# Fitting a minibinder to a Bacteroides PqqD family protein

How can one small protein satisfy both oily side chains and exposed backbone groups? This site on a PqqD family protein from Bacteroides presents both, spread over helices, strands and loops. Nonpolar surface gains from burial, whereas polar groups that give up water need new partners.

Target sequence: MMIDNRILHTKNNLKLRKIGNQYMIVEVCDELINMSDVYSMNKTAANIWERIDKGGCTFDELLEFICDTYDVLKDKASYDLKKLLEEWESYGLIY

Starting binder, 91 residues: HSSGDFVLDGIFMQPASEKIAKFILKIVKDYLENGEPLDKEELKFIKQLVKNLFKKYKKKKKKKKKEDDKFFEILEEIEEIVDEIFKRIKN

All structures and binding effects here are computed, not measured. Each round mutates the baseline, the best binder so far. Mutations arrive in groups, so explanations that single one out are inferences.

## Round 1

Problem: What does Phe6→Ser + Met13→Leu + Leu49→Glu + Tyr57→Pro do to the starting design?

Solution: Predicted binding is greatly reduced, and the variant cannot be placed reliably. Binder Phe6 originally nestles among target Ile66, Tyr70 and Val72, while binder Leu49 covers target Met35. Serine and glutamate plausibly spoil these nonpolar contacts, and proline may disrupt the binder's second helix.

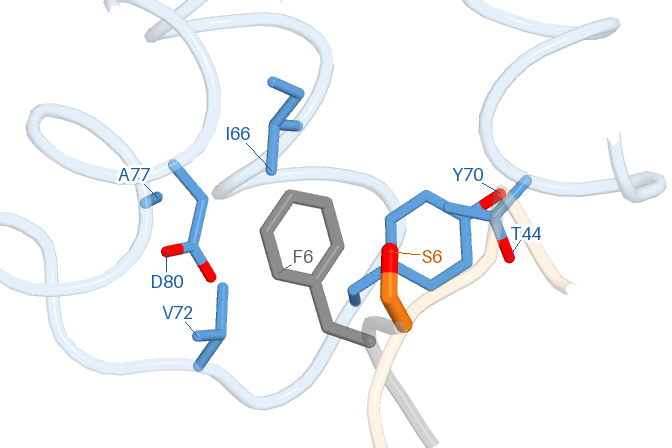
Phe6→Ser, overlaid on the earlier pose, with the old side chain gray, the new one orange, and target residues including Ile66, Tyr70 and Val72 blue. Each close-up shows one of several predicted models, with close polar atoms joined by dashes; a bond that most other predictions lack is treated as absent in the text.

## Round 2

Problem: How does Ile11→Thr + Gln14→His + Ala16→Gly fare?

Solution: It ranks better and becomes the baseline. Binder Thr11 hydrogen-bonds to target Trp88, His14 to target Ser40, and the Gly16 backbone to target Ser36. The strand pairing also moves by one residue: binder positions 12 and 14 replace 11 and 13 as backbone partners of target Ser40 and Val38. This longer pairing may explain the gain.

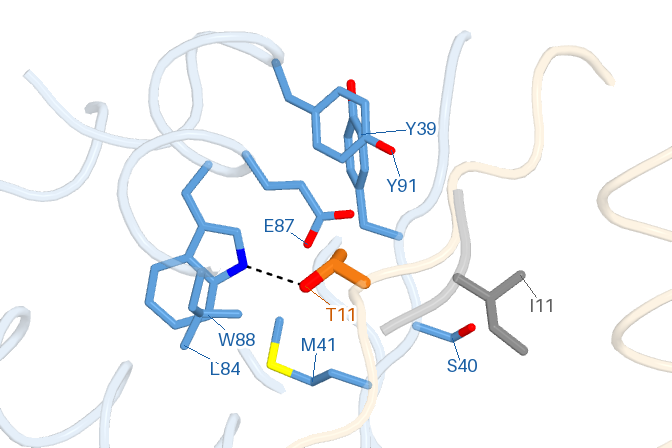
Ile11→Thr beside target Tyr39, Glu87, Trp88 and Tyr91.

## Round 3

Problem: What follows from Gly10→Ser + Phe12→Trp + Lys56→Asn?

Solution: The modelled interaction gets weaker. Binder Trp12 reaches target Asp37, Tyr39 and Tyr91, but cedes its backbone bond with target Ser40 to binder Thr11, suggesting that the strand slips back. Binder Asn56 also loses lysine's hydrogen bond to the target Met35 backbone.

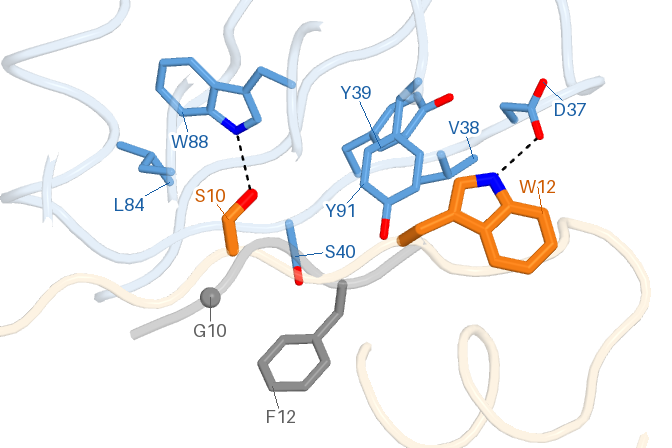
Phe12→Trp + Gly10→Ser near target Asp37, Tyr39, Trp88 and Tyr91.

## Round 4

Problem: Where does Val7→Glu + Met13→His + Lys55→Leu rank?

Solution: It scores above the baseline, so all three carry forward. Binder His13 still lies against target Tyr39 and Tyr91 and adds a hydrogen bond to target Asp37. A polar ring seems suited to this aromatic and acidic patch. Binder position 7 keeps its backbone bonds, and 55 remains without steady contact.

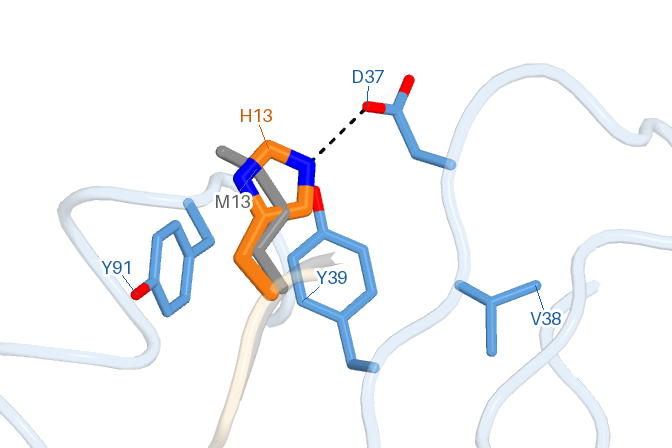
Met13→His with target Asp37, Tyr39 and Tyr91.

## Round 5

Problem: What is the effect of Asp5→Ser + Phe23→Tyr + Glu42→Phe?

Solution: The set is predicted to be harmful. Binder Tyr23 loses touch with target Gln22, and Phe42 gives up a salt bridge to target Lys18 and a hydrogen bond to target Gly20. Either could contribute, while binder position 5 stays peripheral.

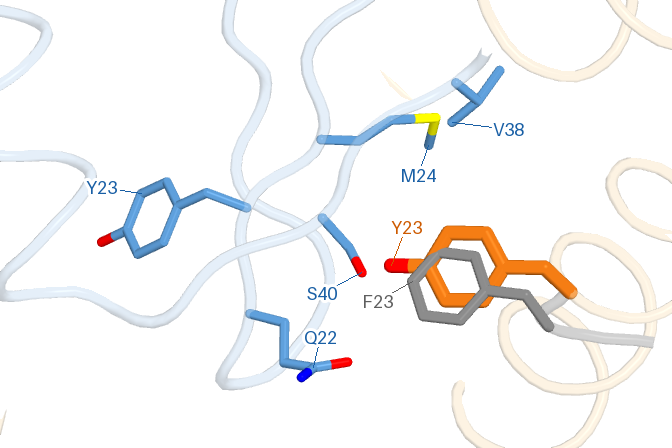
Phe23→Tyr beside target Gln22, Met24 and Ser40.

## Round 6

Problem: How does Phe6→Lys + Ile20→Val + Phe23→Gln + Leu53→Met compare with the baseline?

Solution: It scores far below, and the binder shifts. Its Lys6 only grazes target Thr44, abandoning the pocket that phenylalanine fills, probably because burying a charge is costly. Binder Val20 and Met53 both lose target Met35, and binder Gln23 no longer covers target Met24.

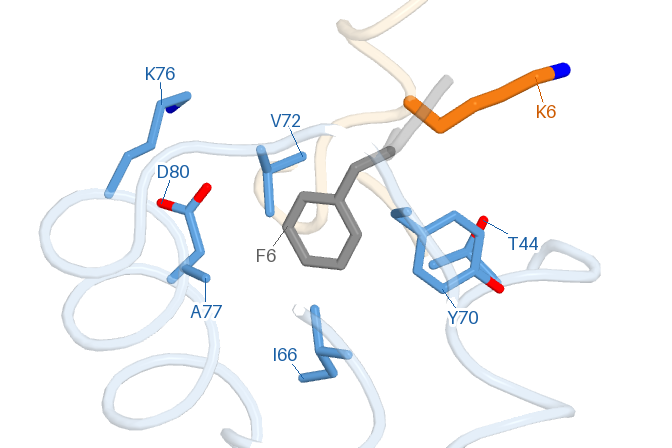
Phe6→Lys with target Thr44, Ile66, Tyr70 and Val72.

## Round 7

Problem: What happens with Gly10→Ser + Phe12→Glu?

Solution: Predicted binding is improved, and both mutations join the baseline. The contacts offer little explanation: binder Glu12 keeps the backbone bond to target Ser40, and binder Ser10 remains marginal. Since Ser10 also appears in round 3, it does not guarantee a gain.

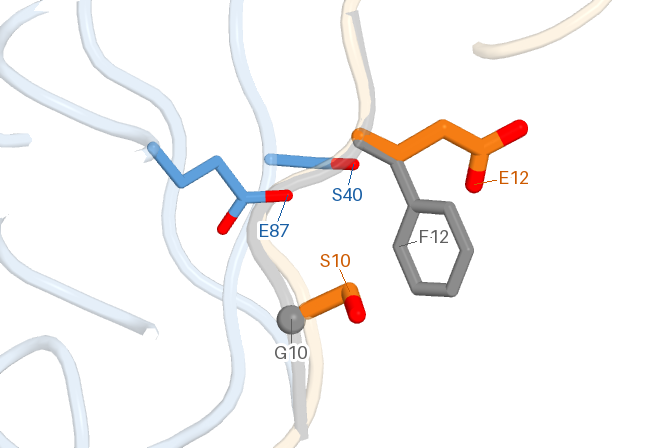
Phe12→Glu + Gly10→Ser near target Ser40 and Glu87.

## Round 8

Problem: Which way does Gly4→Thr + Leu8→Tyr + His14→Asp move the prediction?

Solution: The modelled interaction gets much weaker. Binder Tyr8 loses leucine's contacts with target Ala45 and Ile48, perhaps because its ring is too bulky. Binder Asp14 preserves the backbone pairing but lacks histidine's packing against target Val38 and Tyr39 and its bond to target Ser40.

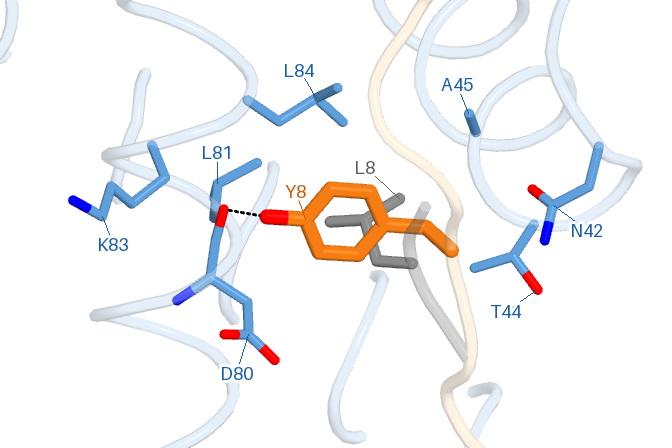
Leu8→Tyr among target Thr44, Ala45, Asp80 and Leu84.

## Round 9

Problem: What comes of Phe6→Lys + Glu12→Ile + Lys22→Glu + Ile27→Val?

Solution: It ranks far worse. Binder Lys6 again fails to occupy the pocket, and Ile12 trades its backbone bond with target Ser40 for contact with target Tyr39 and Tyr91. Binder Val27 retains target Ile19 and position 22 has no lasting contact, making them less likely causes.

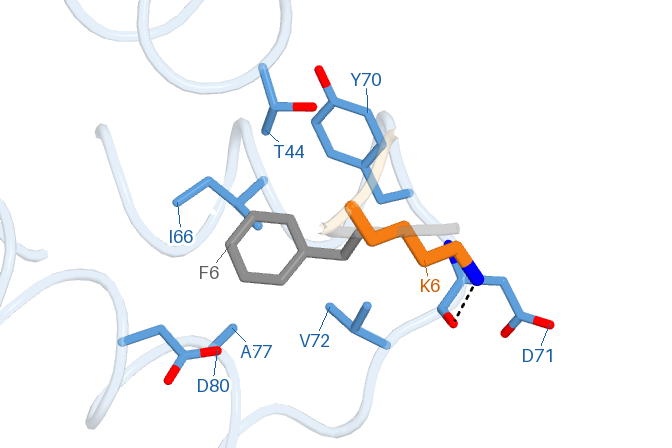
Phe6→Lys near target Thr44, Tyr70, Asp71 and Val72.

## Round 10

Problem: How does the design respond to Gly4→Lys + Phe6→Tyr + Glu7→Leu + His13→Leu?

Solution: Predicted binding is reduced. Binder Tyr6 keeps most pocket contacts and hydrogen-bonds to target Asp80, but Leu13 cannot reproduce histidine's bond to target Asp37. That loss, or the cost of burying a hydroxyl, may be responsible. Binder Leu7 bonds through its backbone as before.

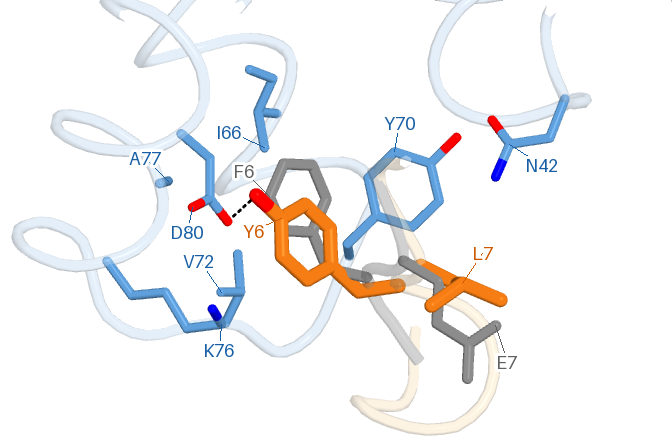
Phe6→Tyr + Glu7→Leu with target Asn42, Tyr70, Lys76 and Asp80.

## Round 11

Problem: What would you expect from Glu12→Ser + Phe23→Val + Leu49→Trp?

Solution: The combination is predicted to be very harmful. Binder Val23 scarcely reaches target Met24, and Trp49 keeps target Met35 while losing target Met24 and Ile33. Binder Ser12 maintains the strand pairing, so poorer coverage of this nonpolar face is the likelier cause.

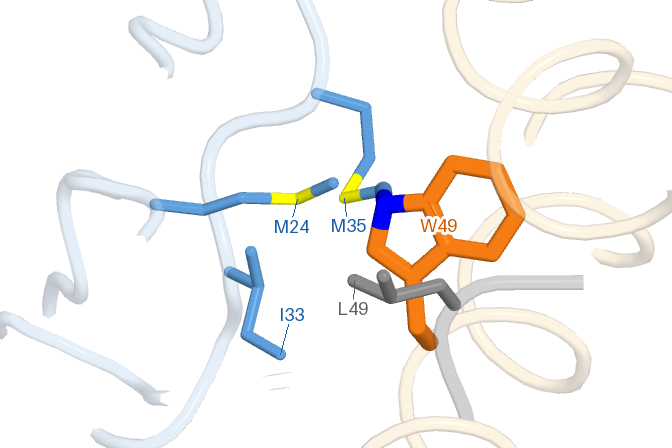
Leu49→Trp beside target Met24, Ile33 and Met35.

## Round 12

Problem: Where does Ser3→His + Ser10→His + Gly16→Phe + Ile20→Lys land?

Solution: It scores far below the baseline. Binder His10 gains a hydrogen bond to target Glu87, and Phe16 stays paired with target Ser36. However, binder Lys20 swaps packing against target Met35 for a hydrogen bond, and binder Leu53 also loses that methionine. New polar contacts apparently do not repay the lost packing.

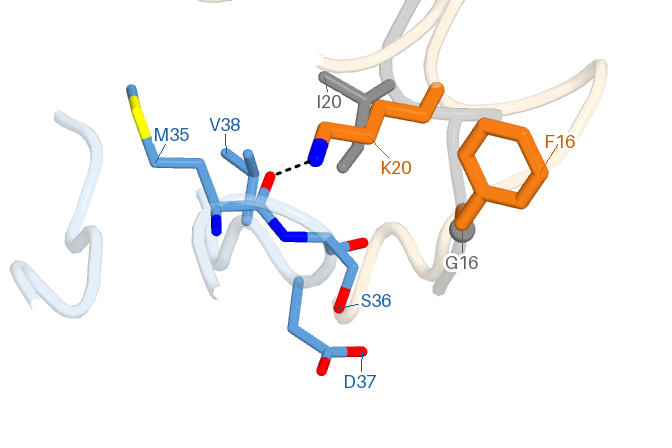
Ile20→Lys + Gly16→Phe along target Met35, Ser36, Asp37 and Val38.

## Round 13

Problem: What does Ser2→Ala + Phe6→Leu + Glu42→Tyr change?

Solution: Predicted binding is sharply reduced. Binder Leu6 stays in the pocket but no longer reaches target Asp80, Tyr42 loses the salt bridge, and binder Thr11 parts from target Tyr91. Leucine may hold the loop less well than a phenyl ring does.

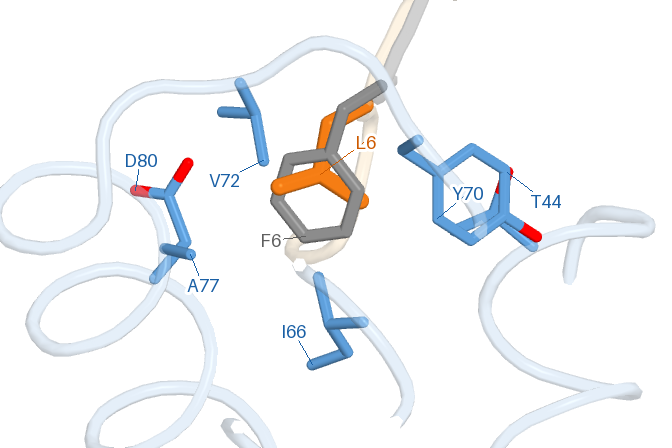
Phe6→Leu among target Ile66, Tyr70, Val72 and Asp80.

## Round 14

Problem: How does Glu36→Met + Glu42→Ala + Lys56→Ala perform?

Solution: Predicted binding is essentially unchanged, and the baseline stays. The salt bridge to target Lys18 disappears, as do hydrogen bonds to target Gly20, Asn21 and Met35. These links seem dispensable, although new contacts between binder Asn52 and target Ile33 may compensate. Losing the bridge is therefore a doubtful explanation for rounds 5 and 13.

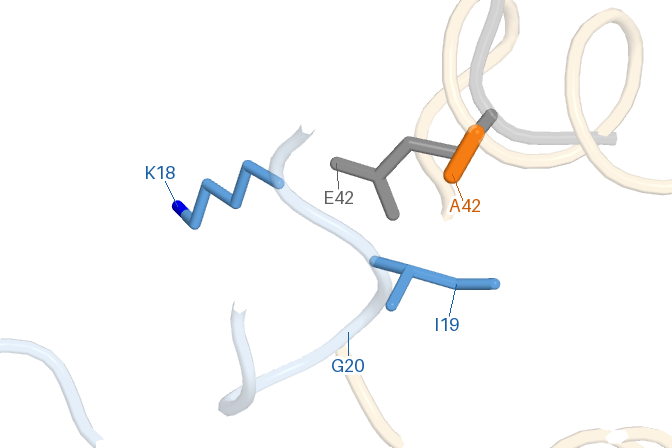
Glu42→Ala near target Lys18, Ile19 and Gly20.

## Round 15

Problem: What results from Leu8→Ser + Pro37→Ile?

Solution: The variant ranks worse. Binder Ser8 loses leucine's packing against the target helices, and binder Phe6 moves from target Tyr70 and Val72 toward target Ile48 and Leu81. With binder position 37 hardly involved, this loop rearrangement is the more plausible cause.

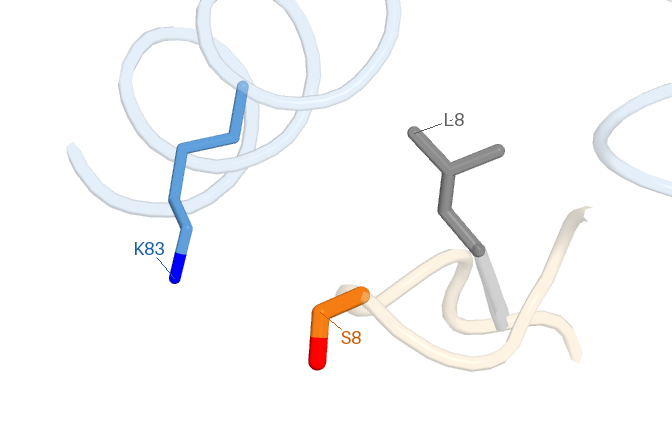
Leu8→Ser near target Lys83, with the old binder overlaid on the new pose.

## Round 16

Problem: How does Glu7→Lys + Phe45→Met + Leu49→Met compare?

Solution: The set is predicted to be harmless, ranking about level, and is not adopted. Binder Lys7 retains the backbone bonds to target Asn42 and Thr44 despite its reversed charge. Both new methionines contact target Met24, though neither reaches target Ile33, suggesting that flexible nonpolar chains suffice here.

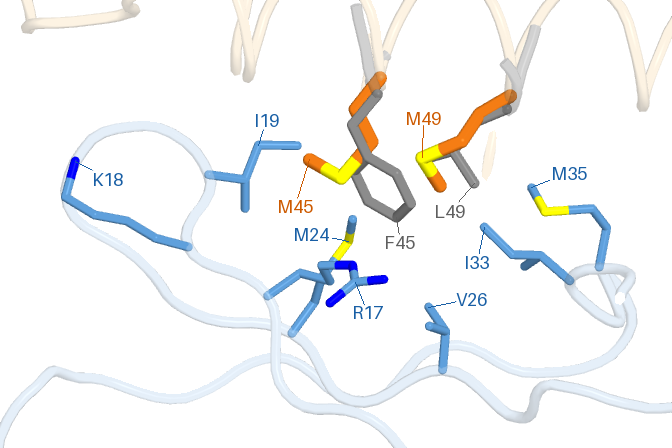
Phe45→Met + Leu49→Met with target Arg17, Ile19, Met24 and Met35.

## Round 17

Problem: What is the outcome of Leu8→Pro + Glu36→Asp + Asn52→Leu + Phe86→Glu?

Solution: The modelled interaction gets stronger, and all four are kept. Binder Pro8 holds target Thr44 and Ala45, while binder Phe6 picks up target Ile48. Unlike tyrosine or serine, proline is both compact and nonpolar, and it may stiffen the loop. Binder Leu52 adds packing against target Ile33, and Asp36 against target Asn21; binder Glu86 has no steady target partner. No single mutation can take the credit.

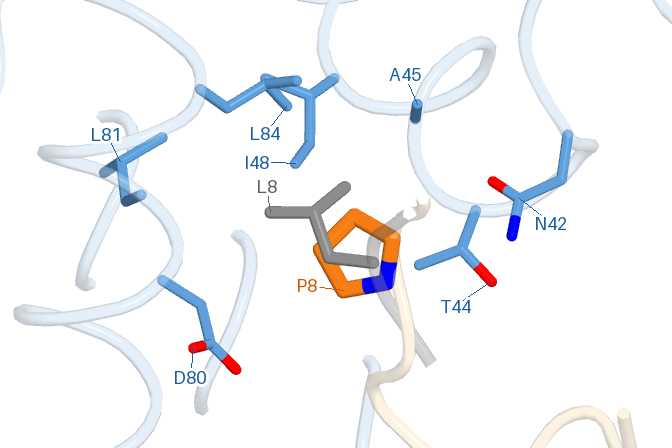
Leu8→Pro among target Thr44, Ala45, Ile48 and Leu84.

## What this target wants

The round 17 design is the best overall. It combines the mutations of rounds 2, 4, 7 and 17 and ranks far better than the start, with a confidently predicted interface.

Final sequence: HSSGDFEPDSTEHHPGSEKIAKFILKIVKDYLENGDPLDKEELKFIKQLVKLLFLKYKKKKKKKKKEDDKFFEILEEIEEIVDEIEKRIKN

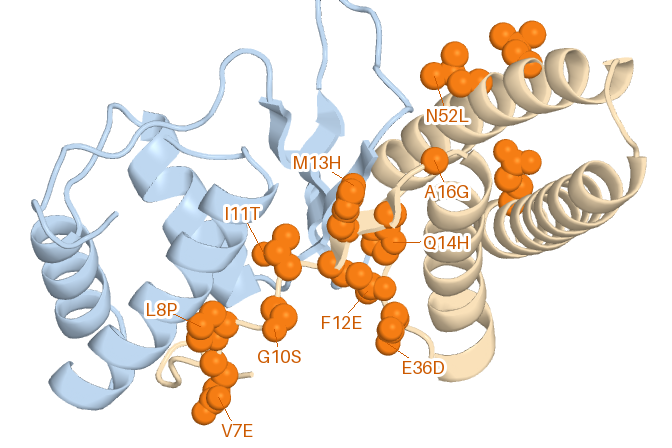
The final complex, with the target pale blue, the binder pale orange, and side chains that differ from the start as orange spheres.

Against the target's helices, the predictions favor phenylalanine at binder position 6 and a modestly sized nonpolar residue, proline or leucine, at 8. Every variant replacing Phe6 ranks worse, although each carries other mutations too. Position 7 works through its backbone and accepts either charge.

Along target Ser36 to Ser40, they favor backbone pairing through binder positions 12, 14 and 16, supported by side chains that both pack and hydrogen-bond: Thr11 at target Trp88, His13 at target Asp37, and His14 at target Ser40. Glutamate at 12 preserves this pairing, whereas variants with tryptophan or isoleucine there lose the position's backbone bond.

Over target Ile19, Met24, Ile33, Met35 and Val38, they favor nonpolar cover from binder Ile20, Phe23, Ile27, Phe45, Leu49, Leu52 and Leu53, with methionine tolerated at 45 and 49. This cover appears to matter more than the salt bridge at its edge. The predictions argue against putting charge at binder positions 6, 20 or 49, shrinking 23, or placing bulky rings at 8 or 49.